How does a small helical protein get a grip on a surface made mostly of strands and loops? Such a surface mixes greasy side chains with charges and exposed backbone, and any polar group that gives up its water needs a new partner. Our target is a RAMA domain-containing protein from Streptomyces, possibly just one domain of it, and our binder is a 74-residue minibinder. All the structures and binding outcomes here come from computation, and none has been measured.

Here is the target: MTTGPETVEFDETQIGRGLKPVAQHGRVVVANGVVELYGDGGEPVDRAPAGAVVAKPMAVTFGQNLALTMNGTRWNVSPGWGRHVGRPSAMWAMFGIRRQVKALHAAIEAHAGRTPAG

And here is the starting binder: MKFSLKELKIIRFALSFSYLDLKRIVDANWKLAKTDKKVKKLMDKYEEDIEVIGELFEKVKKEIKKKEKKLKNQ

This is the structural model for those sequences.
Amino acid sequence: MTTGPETVEFDETQIGRGLKPVAQHGRVVVANGVVELYGDGGEPVDRAPAGAVVAKPMAVTFGQNLALTMNGTRWNVSPGWGRHVGRPSAMWAMFGIRRQVKALHAAIEAHAGRTPAG
Amino acid sequence: MKFSLKELKIIRFALSFSYLDLKRIVDANWKLAKTDKKVKKLMDKYEEDIEVIGELFEKVKKEIKKKEKKLKNQ
Repeated sequence: MTTGPETVEFDETQIGRGLKPVAQHGRVVVANGVVELYGDGGEPVDRAPAGAVVAKPMAVTFGQNLALTMNGTRWNVSPGWGRHVGRPSAMWAMFGIRRQVKALHAAIEAHAGRTPAG
Repeated sequence: MKFSLKELKIIRFALSFSYLDLKRIVDANWKLAKTDKKVKKLMDKYEEDIEVIGELFEKVKKEIKKKEKKLKNQ
């Protein structure tokens, strides 16, 4: 019997509805097969079953944003981005954000049952 | 004007940097734009520019794939 997918949380998440910012220090939670987005004040922004979420890294941002389509809305999310708002970009910050995007993407795919280790 | 495959890859890279720089500016001024009309107007313009840059990025990406396919088929 395989173990179910792990709960993951990502803080300091920039969340936009398309290009319009909604949160700069939000949170994304992937737990129990559900993807949940929370704003700066901890308020719910959106949630959907992971199986109903289309997640794609955004090439134009060097993979620093993950595009999440859920409930008819395209959300652009960037875990960890909030730590760098208002600062010049740094190469190691970019790598850290990219790592978190990859982890978020993998978590969504695992909770959706779209990864082989599932 | 025609660009080589190498030039297109450099342009794609430059478009990504421009996208990210403008996004950082918009994100940094998001709060101020709520209360300052001049800042909001400028951020709205940058958001429009970001959208155009994204469209150009996709066009360049498609052209790169097209040239790579032609080279593979030769």

Every substitution is in the binder, and each trial is compared with the parent, the best design up to that point.

We begin with D27Y+W30F, in the binder's first helix. The starting design cannot be placed reliably on the target, so we cannot say what the old residues touch. The pair is predicted to be beneficial and becomes the parent. Y27 lies against the target's Q14, I15 and P21 and hydrogen-bonds to the backbone of G16, while F30 covers P21 through Q24. The rings probably suit this stretch by offering flat faces to bury, with a hydroxyl for the exposed backbone.

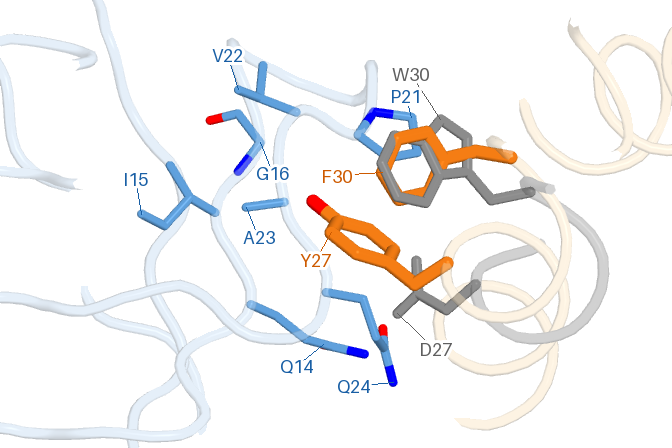
D27Y+W30F beside target Q14 to G16 and P21 to Q24, with old side chains gray, new ones orange and target residues blue. These views use one predicted model apiece and draw its polar contacts as dashes; some don't hold up in repeat predictions, and the text doesn't count them.

Next comes F17M+I50M+E51F. F17 rests on the target's F62 and M91; in the second helix, I50 grazes target L19 and E51 leans on it. The result is a far better predicted binder, and we keep all three. M17 retains F62, while M50, F51 and the binder's Y19 gather around L19. Surrounding that leucine with nonpolar groups plausibly explains the gain, though we cannot divide the credit.

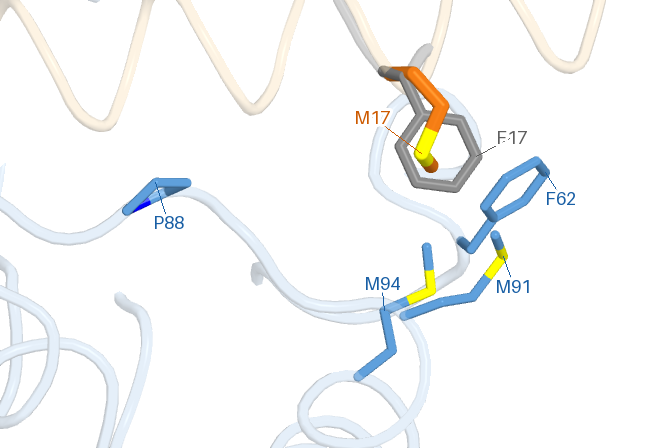
F17M with target F62, P88, M91 and M94.

In E47D+E58K, the original E47 forms a salt bridge with target K20, and E58 has no lasting contact. This trial ranks worse and is dropped. D47 keeps the bridge and K58 stays clear of the target, so the contacts do not explain the loss.

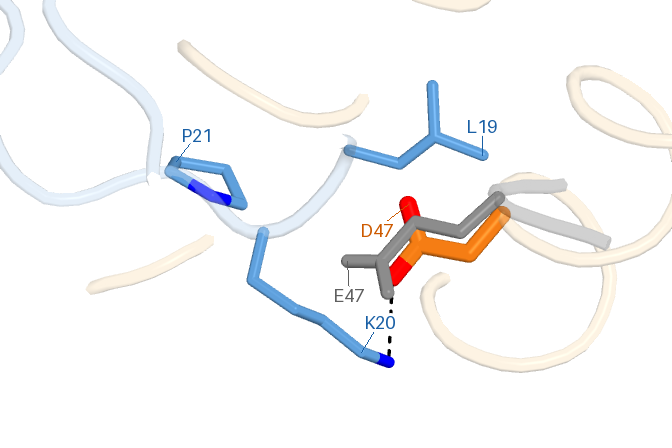
E47D with target L19, K20 and P21.

Now consider L20W+V26P, where L20 touches target T61 and V26 touches P21. The pair is expected to hurt, so the parent stays. W20 extends to Q64 and W81 and P26 still meets P21, but the binder's D44 loses its salt bridge to K20. Proline lacks the amide hydrogen a helix needs, so distortion is a likely cause, though the bulky tryptophan may contribute.

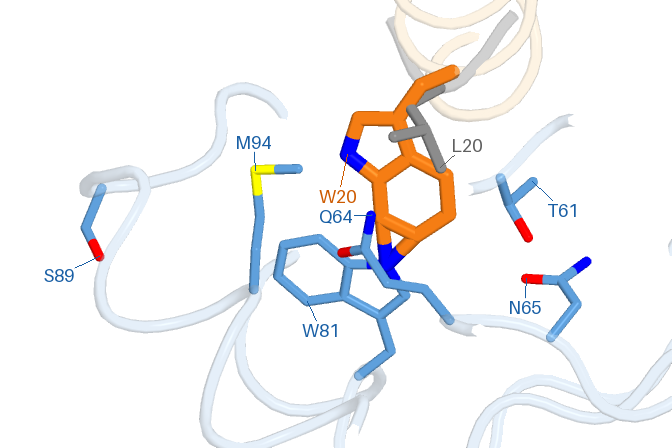
L20W with target T61, Q64, N65 and W81.

With K23Q+G54E, we replace a lysine that hydrogen-bonds to target Q14 and a glycine that only brushes V60. This design ranks better and takes over as parent. Q23 hydrogen-bonds to N65, E54 lies against V60 and pairs with target R74, and the binder's Y27 adds a backbone hydrogen bond to Q24. These contacts may help, as may removing a flexible glycine from a helix.

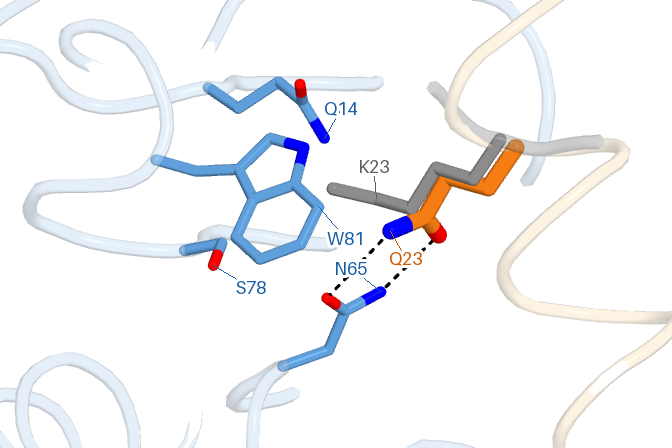
K23Q with target Q14, N65, S78 and W81.

The next trial is L20F+M50Q. In this parent, L20 contacts target T61 and F62, and M50 contacts L19. We get a poorer predicted binder and set it aside. F20 trades F62 for Q64 and W81, the binder's F57 picks up F62, and Q50 stays on L19. A polar amide may be a poor neighbor for leucine, or the ring may fit position 20 badly.

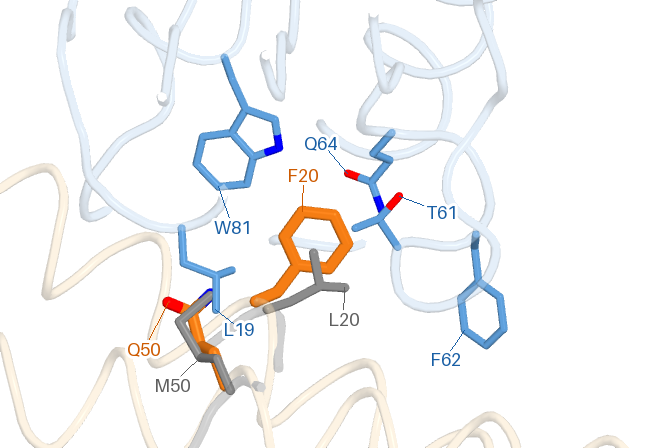
L20F+M50Q with target L19, T61, F62, Q64 and W81.

What about F13M+L20A+Y27A? F13 sits on target F62, L20 on T61 and F62, and Y27 on Q14, I15 and P21, with hydrogen bonds to G16 and Q24. The set is predicted to be strongly deleterious and is discarded. M13 holds F62, but A20 loses touch with the target and A27 meets only W81. The binder's M17 leaves F62, and salt bridges from K31 to target D40 and E54 to R74 disappear. Shrinking two interface side chains probably lets the binder shift.

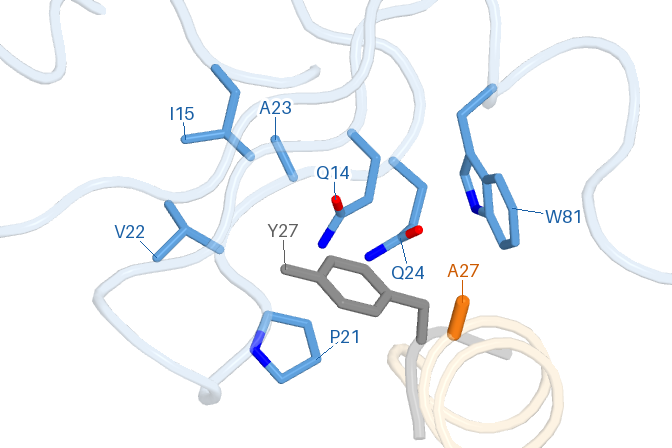
Y27A with target Q14, I15, P21 to Q24 and W81.

F13L+F30M replaces the rings that touch target F62 and P21 through Q24, respectively. It is predicted to be neutral, and the parent stands. Both new residues keep those partners, although the M17 contact with F62 and the K31 bridge to D40 are lost. Nonpolar bulk may matter more here than aromaticity.

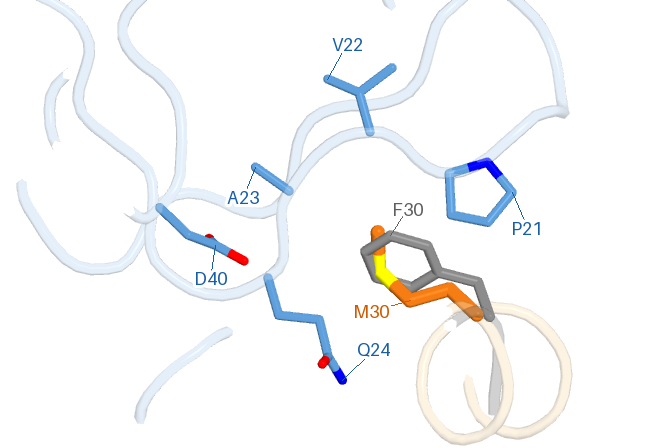
F30M with target P21 to Q24 and D40.

Then we have Q23I+Y27W+A28I. Q23 hydrogen-bonds to target N65, Y27 has its contacts around Q14, G16 and P21, and A28 skims Q24. This design ranks far worse and goes no further. W27 spreads over more of the target but makes neither of tyrosine's hydrogen bonds. I23 only grazes T61 and N65, I28 grazes G86, and the K31 bridge to D40 breaks. Extra bulk seems a poor exchange for those polar interactions.

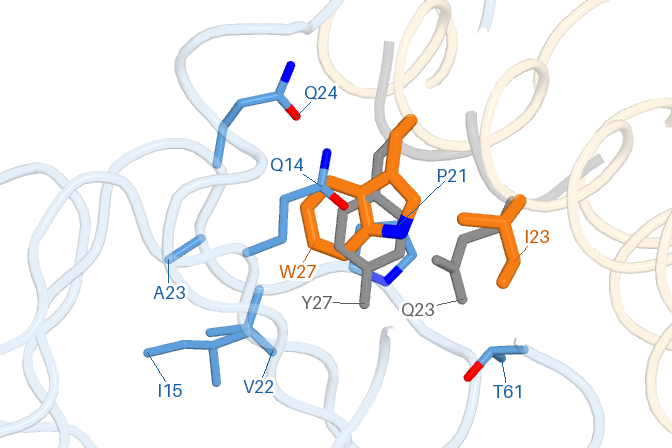
Y27W+Q23I with target Q14, I15, P21 to Q24 and T61.

In S16G+K31Y, the serine hydrogen-bonds to the backbone of target V60 and touches F62, and the lysine pairs with D40. The combination is expected to help, and it becomes our parent. Y31 lies along Q24 and hydrogen-bonds to D40, while G16 makes only glancing contact with V60 and F62. Tyrosine may contribute by adding buried surface while still satisfying the aspartate, but neither substitution is tested alone.

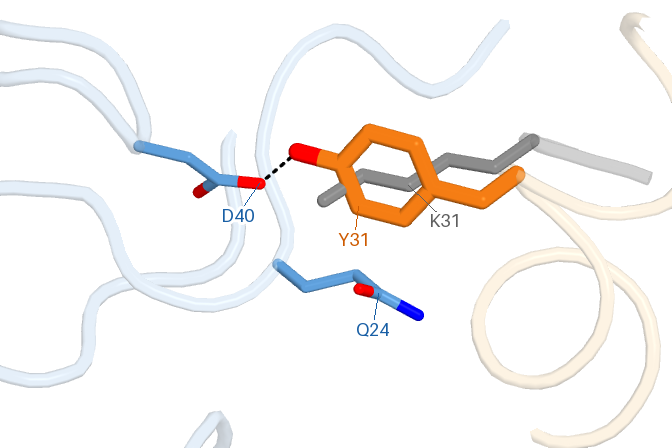
K31Y with target Q24 and D40.

K40F+E47Y alters two charges near target K20: the binder's K40, which carries the same charge, and E47, which bridges to it. The outcome is a poorer predicted binder, which we leave behind. F40 finds no stable partner, and Y47 rests against K20 and P21. Removing a possible repulsion is not enough, perhaps because one ring is left exposed or the other fits awkwardly.

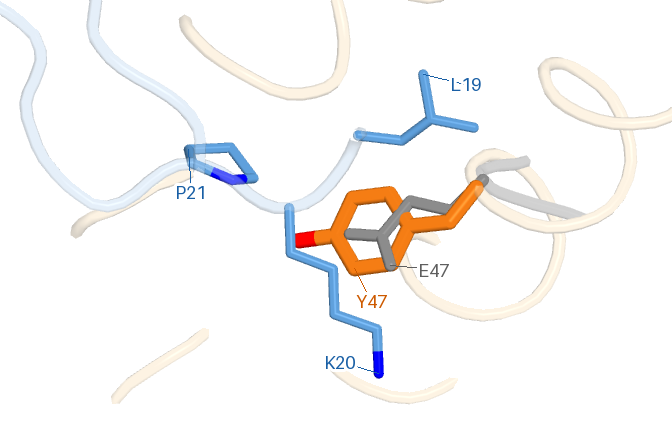
E47Y with target L19, K20 and P21.

We turn to L20M+E47M+K72N. L20 now touches target T61, F62 and Q64, E47 bridges to K20, and K72 is off the interface. The design ranks about level with the parent, which remains. M20 keeps T61 and Q64, M47 contacts L19 and K20, and N72 stays away. The binder's K40 is no longer near K20, which, along with the nonpolar contact, may offset the lost bridge.

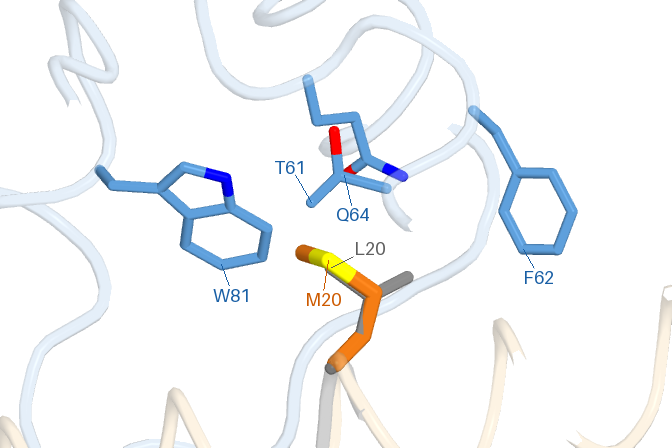
L20M with target T61, F62, Q64 and W81.

L20M+E47M removes the same leucine contacts and salt bridge while leaving K72 alone. It is predicted to be neutral and is not adopted. The contacts are similar, with M20 also reaching target W81, so position 72 appears to matter little.

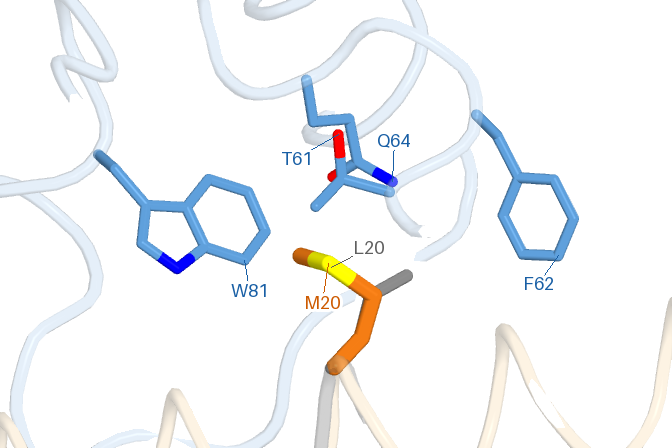
L20M, made alongside E47M, with target T61, F62, Q64 and W81.

For Y31Q+F51W+E54R, the parent has Y31 on target Q24 and D40, F51 now just brushing L19, and E54 against V60. The set is predicted to be deleterious, so we keep the parent. W51 contacts L19 more fully and R54 retains V60, but Q31 hardly reaches Q24 or D40. Losing tyrosine's surface and hydrogen bond is a plausible cause, as is placing a positive charge toward target R74.

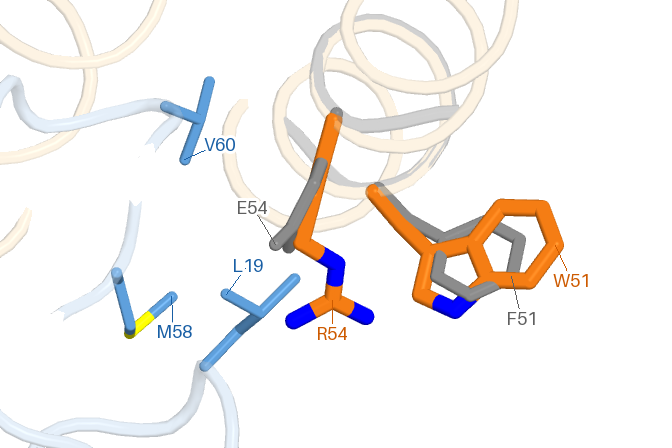
E54R+F51W with target L19, M58 and V60.

S4N+E47M changes a loop serine away from the interface and the glutamate paired with target K20. No real change in binding is expected, and the parent holds. N4 finds no partner, and M47 only skims L19, K20 and P21. The bridge seems dispensable, at least when the binder's K40 also moves away from K20, as it does here.

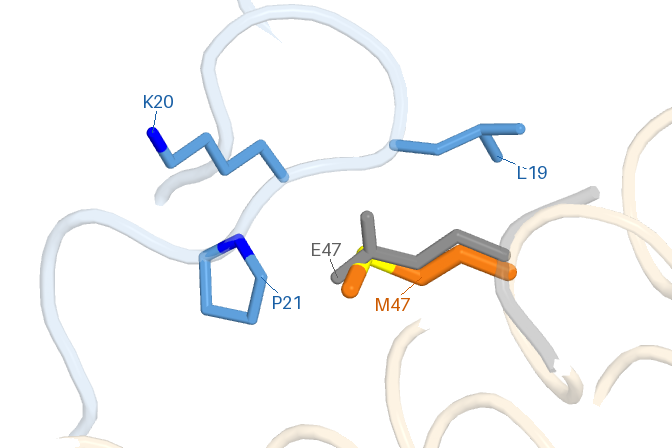
E47M with target L19, K20 and P21.

E47M+F51E again removes that bridge, together with the ring that brushes target L19. It ranks about the same and is not carried forward. M47 contacts L19 and K20, and E51 grazes L19. Restoring the original glutamate at little apparent cost suggests that F51 contributes little in this parent.

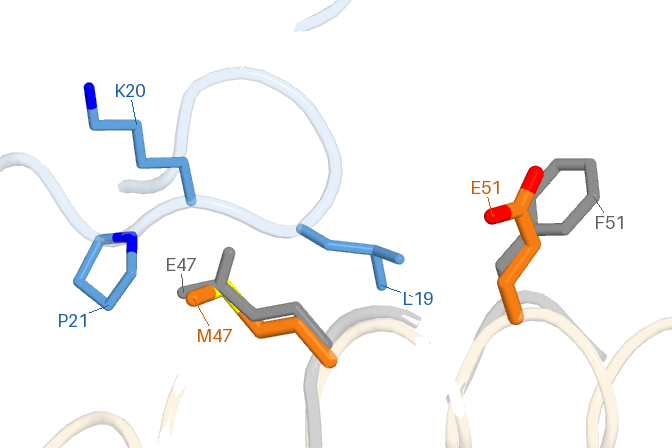
E47M+F51E with target L19, K20 and P21.

The best design overall is therefore the parent produced by S16G+K31Y, which also carries D27Y+W30F, F17M+I50M+E51F and K23Q+G54E. It is a far better predicted binder than the start, with a confidently modelled interface.

Its sequence is: MKFSLKELKIIRFALGMSYLDLQRIVYANFYLAKTDKKVKKLMDKYEEDMFVIEELFEKVKKEIKKKEKKLKNQ

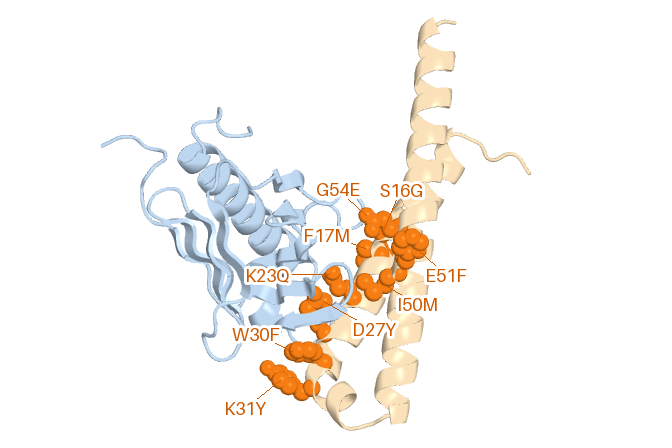
The final complex, with the target pale blue, the binder pale orange and side chains that differ from the start as orange spheres.

So what does this target want? The predictions favor a first helix with tyrosine at 27, covering target Q14, I15 and P21 while hydrogen-bonding to backbone, and tyrosine at 31, reaching Q24 and D40. They favor nonpolar side chains at binder positions 13 and 17 against F62, leucine or methionine at 20 against T61, and phenylalanine or methionine at 30 along P21 to Q24. The binder's Y19 and M50 cover target L19, and E54 and F57 lie against V60. D44 and E47 pair with target K20, although methionine serves about as well at 47, and positions 4, 51 and 72 look tolerant.

The warnings are less certain, because each comes from combined substitutions. The predictions argue against alanine or tryptophan at 27, alanine or large rings at 20, proline within the first helix, aspartate or tyrosine at 47, glutamine at 31 or 50, and arginine at 54. Overall, they favor nonpolar side chains sized to fit, with hydrogen-bonding partners for the target's exposed polar groups.